# Fitting a minibinder to a LuxR-type domain

Oily side chains gain from being buried together, but a buried polar group must replace the hydrogen bonds it made with water. How should a binder approach a site that mixes the two? Here the target is an HTH LuxR-type domain-containing protein from Actinomycetes, possibly just one domain of it, and the binder has 77 residues. All structures and binding effects come from computation, not measurement.

Target sequence: MRTVAAGAAILSPAVIRRLIDHVADPLAGPRRARARERLTALTGREREVALALGRGLSNAEIGAELGMSVPTAKGHVSRLLSKLDLNNRVQVALLVHDADLPD

Starting binder: MEKKLEKAGKKLLKRAKKKGMKSEKKLEDALILFVLPNLKKMRKLKAAGKPDEFPAYVAKREKRADALIADVLNEPN

In silico complex, binder last:
Amino acid sequence: MRTVAAGAAILSPAVIRRLIDHVADPLAGPRRARARERLTALTGREREVALALGRGLSNAEIGAELGMSVPTAKGHVSRLLSKLDLNNRVQVALLVHDADLPD
Amino acid sequence: MEKKLEKAGKKLLKRAKKKGMKSEKKLEDALILFVLPNLKKMRKLKAAGKPDEFPAYVAKREKRADALIADVLNEPN
Repeated sequence: MRTVAAGAAILSPAVIRRLIDHVADPLAGPRRARARERLTALTGREREVALALGRGLSNAEIGAELGMSVPTAKGHVSRLLSKLDLNNRVQVALLVHDADLPD
Repeated sequence: MEKKLEKAGKKLLKRAKKKGMKSEKKLEDALILFVLPNLKKMRKLKAAGKPDEFPAYVAKREKRADALIADVLNEPN
């Protein structure tokens, strides 16, 4: 009986595999087009922050890359979420992934 | 390369739980945030014929995972 292993594998290899497979198939035409349209509405700095979130960067990494303090980067992320009407950075990252952008 | 990413994802979740992340939703969010750039890099390295560089890339992301975990923990949902 694998009681401890079952608890330790709540997010099991099968779930991780399913996540990889889902993320690896980004082409749903309407979803991609909508994602690109939403990202087109962003200004330069907003777009830079969104792309960084798509790369999985932390607030500290965003700050280092874009030349701003960690609190300032956090503020930009918060404003971006409000503008896109999204609740968290994962939703931004998924939107960027759906758009299938270069870089 | 996919098995490497699965293994690294499991390590990330263990680390997040150790840091107090209890929400299944947040654990899934942290995993997605970790997987996306590694998956994109995996595809790029495969296309370039350089799969042997993937473990080093994953290791770098793992070393920096604490900041990612903290950001996810501190977000309101």

Each design mutates the binder and is compared with the parent sequence, the best one so far.

## p.Lys17Phe + p.Asp29Trp

Binder Lys17, in helix 1, has no steady contact, while Asp29, in helix 2, rests on target Val90. Is this variant predicted to be the better binder?

No, it is predicted to be worse. Phe17 reaches target Val4 and Trp29 adds Asn88, but the pose shifts and binder Asp71 loses a hydrogen bond to target Asn59. The rings may disturb more than they contribute.

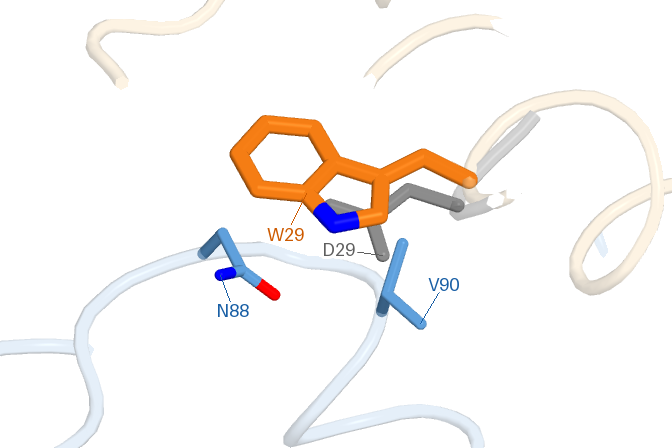
Binder p.Asp29Trp beside target Asn88 and Val90, with the old side chain gray, the new one orange and target residues blue. In every panel, a dashed line is a polar contact in that particular model; a bond that most other predictions lack is treated as absent in the text.

## p.Lys25Arg + p.Pro37Tyr + p.Asp71Arg

In binder helix 2, Lys25 grazes target Asn88 and Pro37 lies against Arg55. Binder Asp71, in helix 3, touches target Ser58, hydrogen-bonds to Asn59 and forms a salt bridge with Arg89. What do these mutations do to the interaction?

They loosen it greatly in the prediction, leaving no reliable pose. Placing a positive charge by target Arg89 is a plausible cause, though not an isolated one.

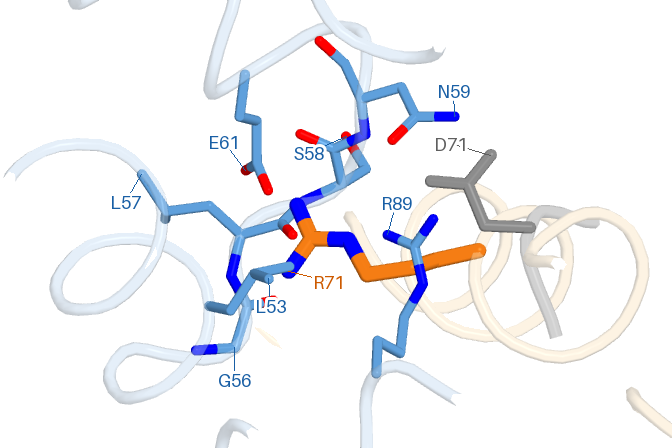
Binder p.Asp71Arg, overlaid on the parent pose, near target Ser58, Asn59 and Arg89.

## p.Leu33Ile + p.Leu39Phe + p.Glu75Gly

In binder helix 2, Leu33 meets target Arg89 and Val90, while Leu39 has no regular partner. Binder Glu75, in the tail, touches target Asn88 and holds Arg89 by a salt bridge and hydrogen bond. Does the variant bind more or less avidly?

Apparently neither; predicted binding is about level. In a shifted pose, Ile33 adds target Ala93, Phe39 finds Val23 and Gly75 lets go. Binder Pro76 now bonds to the target's Arg89 backbone, perhaps compensating.

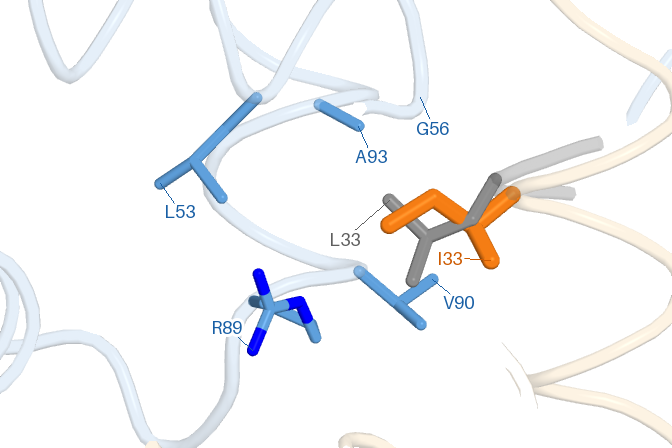
Binder p.Leu33Ile near target Arg89, Val90 and Ala93.

## p.Leu33His

Binder Leu33 again starts against target Arg89 and Val90. Is histidine predicted to do better?

No, worse. His33 keeps both neighbors and adds target Leu53 and Gly56, so more contact need not help. A polar ring probably suits this largely oily spot less than leucine or isoleucine does.

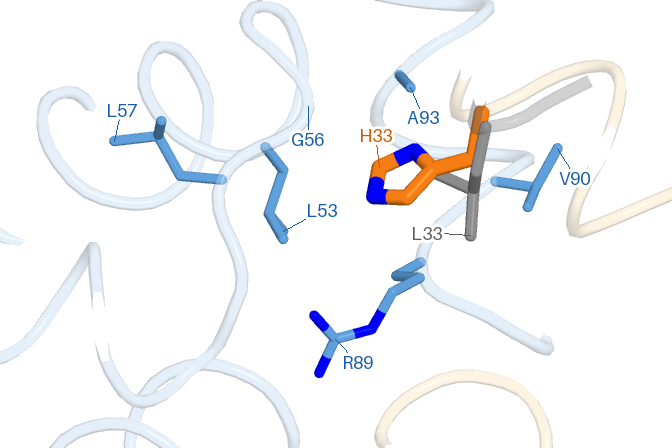
Binder p.Leu33His among target Leu53, Gly56, Arg89 and Val90.

## p.Glu24Lys + p.Asp71Asn

Binder Glu24, in helix 2, has no lasting contact, whereas Asp71 grips target Asn59 and Arg89. What happens to the interaction?

Nothing notable; it is predicted to hold. Lys24 stays free, and Asn71 retains only target Ser58. The pose moves and binder Glu75 takes up a hydrogen bond to target Asn59, which may cushion the loss.

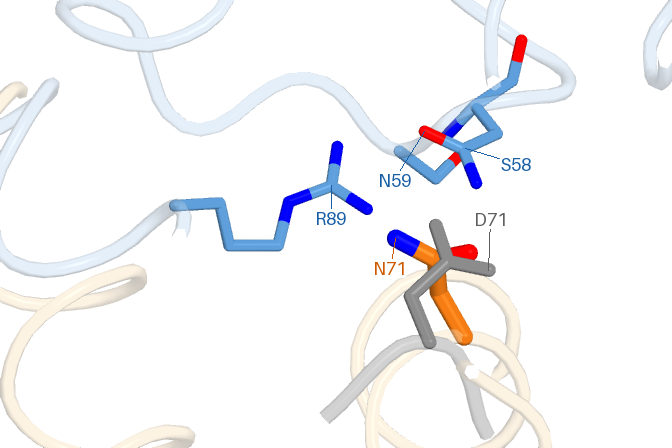
Binder p.Asp71Asn beside target Ser58, Asn59 and Arg89.

## p.Ile32Arg

Binder Ile32, in helix 2, nestles against target Leu19, Val90 and Leu94. With arginine, is binding more or less avid?

Neither, by the prediction. Arg32 keeps only target Leu19, but binder Leu33 gains target Gly56 and binder Leu39 gains target Ile20. That repacking may offset the loss.

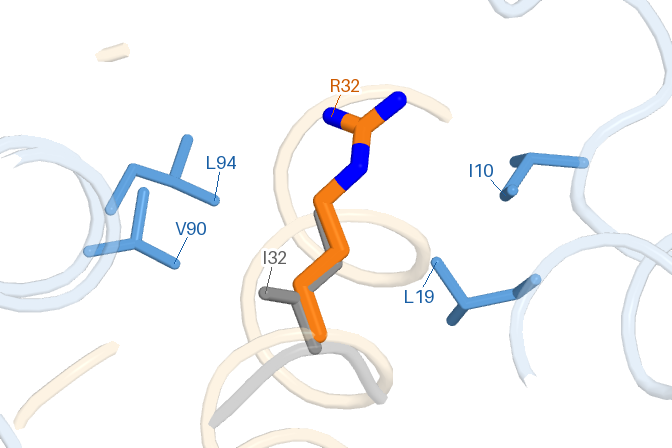
Binder p.Ile32Arg near target Leu19, Val90 and Leu94.

## p.Lys10Tyr + p.Arg43Leu + p.Asp71Ala

Binder Lys10 (helix 1) and Arg43 (helix 2) lack steady partners, while Asp71 bonds to target Asn59 and Arg89. Is this variant predicted to bind better?

No, it comes out worse. Tyr10 meets target Ile16, Leu43 stays unengaged and Ala71 keeps only Ser58 as the pose shifts. Asn71 shed the same bonds without a net penalty, so their loss alone does not explain this.

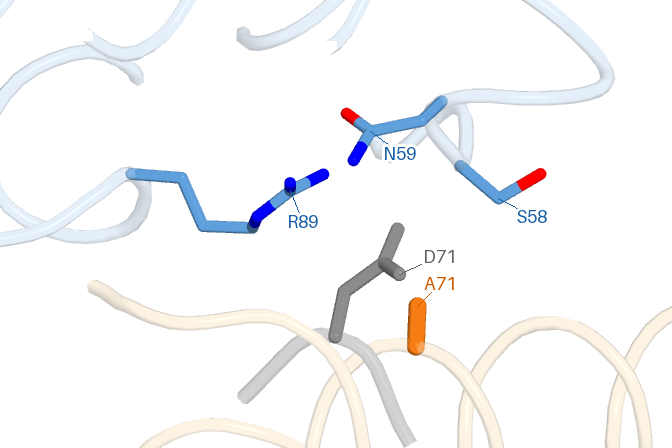
Binder p.Asp71Ala beside target Ser58, Asn59 and Arg89.

## p.Asp29Ile + p.Leu68His

Binder Asp29 touches target Val90, and binder Leu68, in helix 3, brushes target Gly56 and Ser58. What does this pair do to the interaction?

It loosens it sharply in the model, and no dependable pose emerges. There are no contacts to explain why, and either mutation could be responsible.

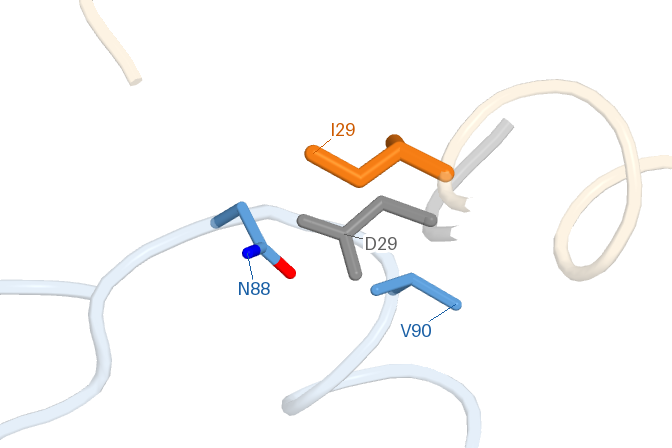
Binder p.Asp29Ile near target Asn88 and Val90.

## p.Leu5Met + p.Asp29Met + p.Pro37Trp

Binder Leu5, in helix 1, makes no consistent contact; Asp29 and Pro37 lean on target Val90 and Arg55, respectively. Does the variant bind more or less avidly?

Much less avidly, the prediction says. Met5 reaches target Ile20, Met29 adds Asn88 and Trp37 bonds to the Arg55 backbone. However, a salt bridge to target Glu61 and a hydrogen bond to Asn59 disappear. Bulk at binder position 29 or 37 may unsettle this polar edge.

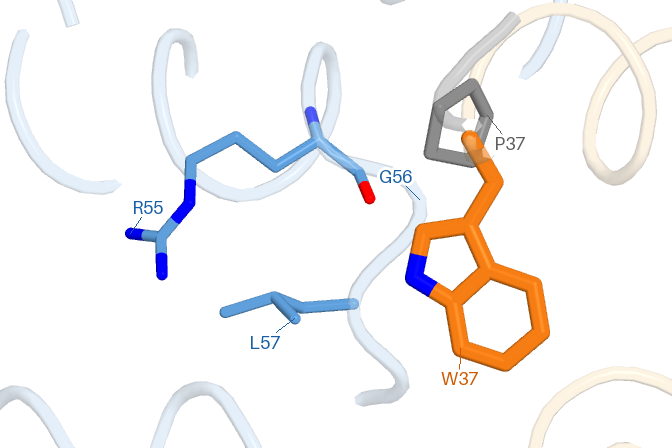
Binder p.Pro37Trp beside target Arg55 and Gly56.

## p.Leu13Ala

Binder Leu13, in helix 1, has no stable hold on the target. Is alanine predicted to be better?

No, comparable. Ala13 also makes no steady contact, and binder Ile32 slips off target Leu19. The leucine probably contributes little in this parent sequence.

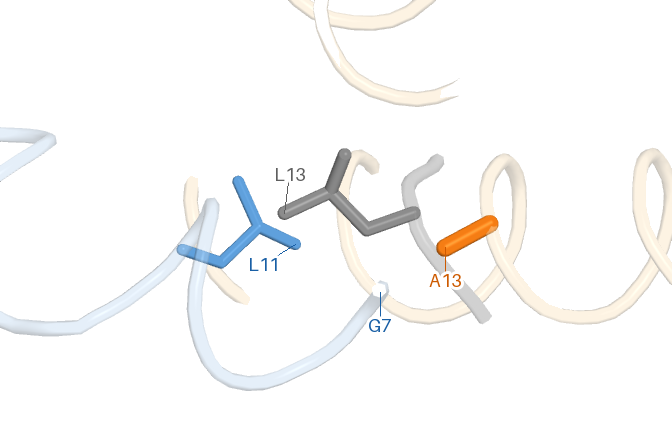
Binder p.Leu13Ala near target Gly7 and Leu11.

## p.Glu6Ile

Binder Glu6, also in helix 1, has no regular target partner. What does isoleucine do to the interaction?

It is predicted to tighten it, and this design becomes the parent sequence. Ile6 settles against target Ile16 and Arg17, plausibly burying oily surface that glutamate could not. The gain comes even though binder Glu2 nears the like-charged target Asp21 and a hydrogen bond to target Asn59 is lost.

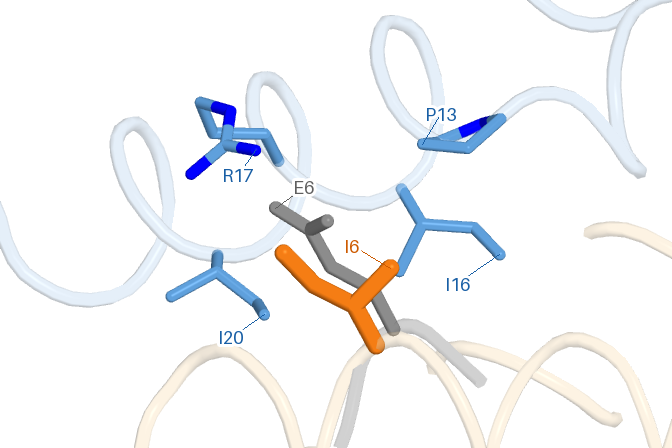
Binder p.Glu6Ile beside target Ile16 and Arg17.

## p.Pro37Glu + p.Pro76His

Binder Pro37 lies on target Arg55, and binder Pro76, in the tail, skims target Asn87 and Asn88. Is binding now more or less avid?

Far less, as modelled. Glu37 touches target Arg55 without a salt bridge, His76 makes no steady contact, and binder Lys40 loses its bonds to target Leu101 and Asp103. Proline constrains the backbone, so removing either may alter a useful shape.

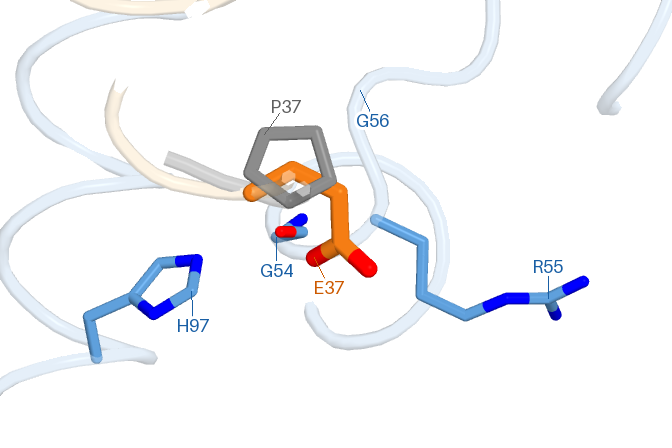
Binder p.Pro37Glu near target Arg55 and His97.

## p.Ile6Leu + p.Leu36Phe + p.Arg64Asn

Binder Ile6 contacts target Ile16 and Arg17. Binder Leu36 (helix 2) meets target Val23, Ala93, Leu94 and His97, and binder Arg64 (helix 3) pairs with target Glu61. Is this variant predicted to be better?

No, about equal. The pose shifts: Leu6 disengages, Phe36 trades target Val23 and Ala93 for Leu19, and Asn64 hydrogen-bonds to Glu61. Restored bonding to target Asn59 may help balance the losses.

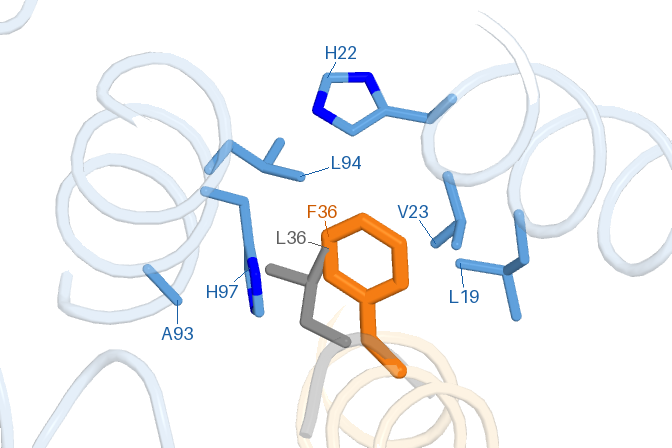
Binder p.Leu36Phe among target Leu19, Val23, Leu94 and His97.

## p.Asp29Asn + p.Ala67Gly

Binder Asp29 sits on target Val90, and binder Ala67, in helix 3, only grazes target Ser58. What becomes of the interaction?

It tightens in the prediction, and both mutations enter the parent sequence. Their own contacts are unchanged, but binder Asp71 regains its bond to target Asn59 and binder Leu27 reaches target Ile10. A neutral amide may sit more easily against valine, though the glycine could equally matter.

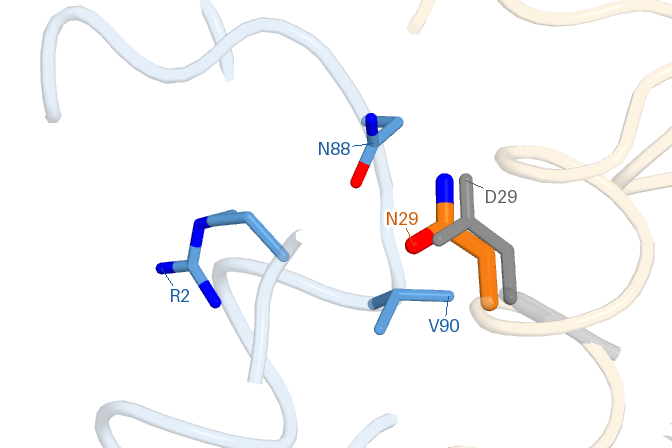
Binder p.Asp29Asn beside target Asn88 and Val90.

## p.Gly9Ala + p.Lys10Ile + p.Arg43Lys

In this parent sequence, binder Gly9 brushes target Ile16, binder Lys10 lies against it, and binder Arg43 bonds to the target's Ala24 backbone. Does the variant bind more or less avidly?

More avidly, by the prediction, so all three carry forward. Ala9 presses on target Ile16, Ile10 covers Pro13 and Ile16, and Lys43 detaches. Fuller hydrophobic packing, and alanine's preference for helices, may outweigh that and a lost salt bridge to target Glu61.

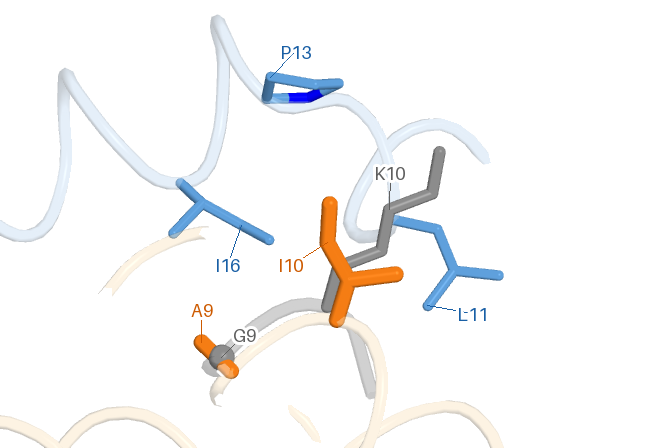
Binder p.Gly9Ala + p.Lys10Ile near target Leu11, Pro13 and Ile16.

## p.Glu24Asn

Binder Glu24 now rests against target Gly7. Is asparagine predicted to be better?

No, comparable, so the parent sequence stays. Asn24 hydrogen-bonds to the target's Gly7 backbone, perhaps merely replacing a bond to water.

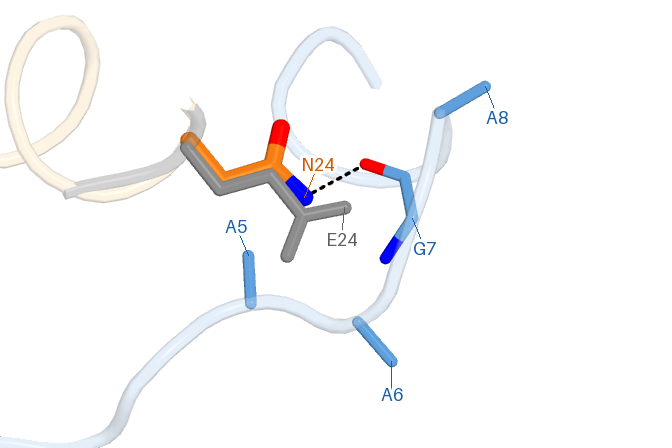
Binder p.Glu24Asn beside target Gly7.

## What this target wants

The best design carries p.Glu6Ile + p.Gly9Ala + p.Lys10Ile + p.Asp29Asn + p.Arg43Lys + p.Ala67Gly. It is predicted to bind far better than the start, with a confidently modelled interface.

Final binder: MEKKLIKAAIKLLKRAKKKGMKSEKKLENALILFVLPNLKKMKKLKAAGKPDEFPAYVAKREKRADGLIADVLNEPN

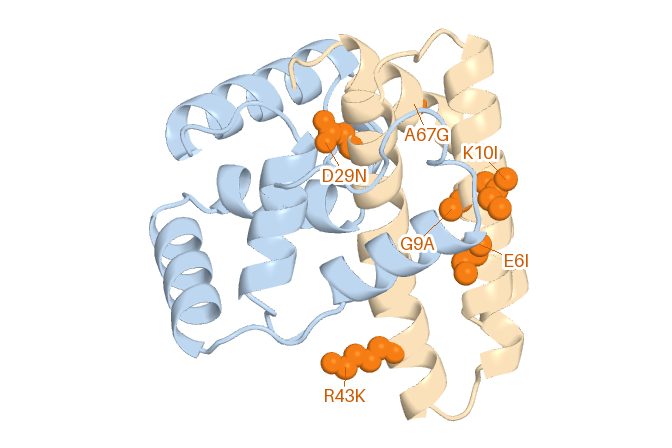
The final complex, with the target pale blue, the binder pale orange and side chains that differ from the start as orange spheres.

The predictions favor aliphatic side chains at binder positions 6, 9 and 10, around target Pro13 and Ile16; only Ile6 was tested alone. Binder Leu31, Ile32, Leu33 and Leu36 extend this oily contact over target Leu19, Val90 and Leu94, although position 32 tolerates arginine.

At the edges, the favored design pairs binder Asp71 and Glu75 with target Arg89, binder Arg61 with target Glu61, and binder Lys40 and Lys44 with target Asp103. Either acid can go in some combinations.

The predictions also favor a small polar residue at binder position 29 and proline at 37, and disfavor histidine at 33. Hydrophobic residues at 29, replacements for Pro37, and arginine or alanine at 71 are best avoided, though each was tried only alongside other mutations.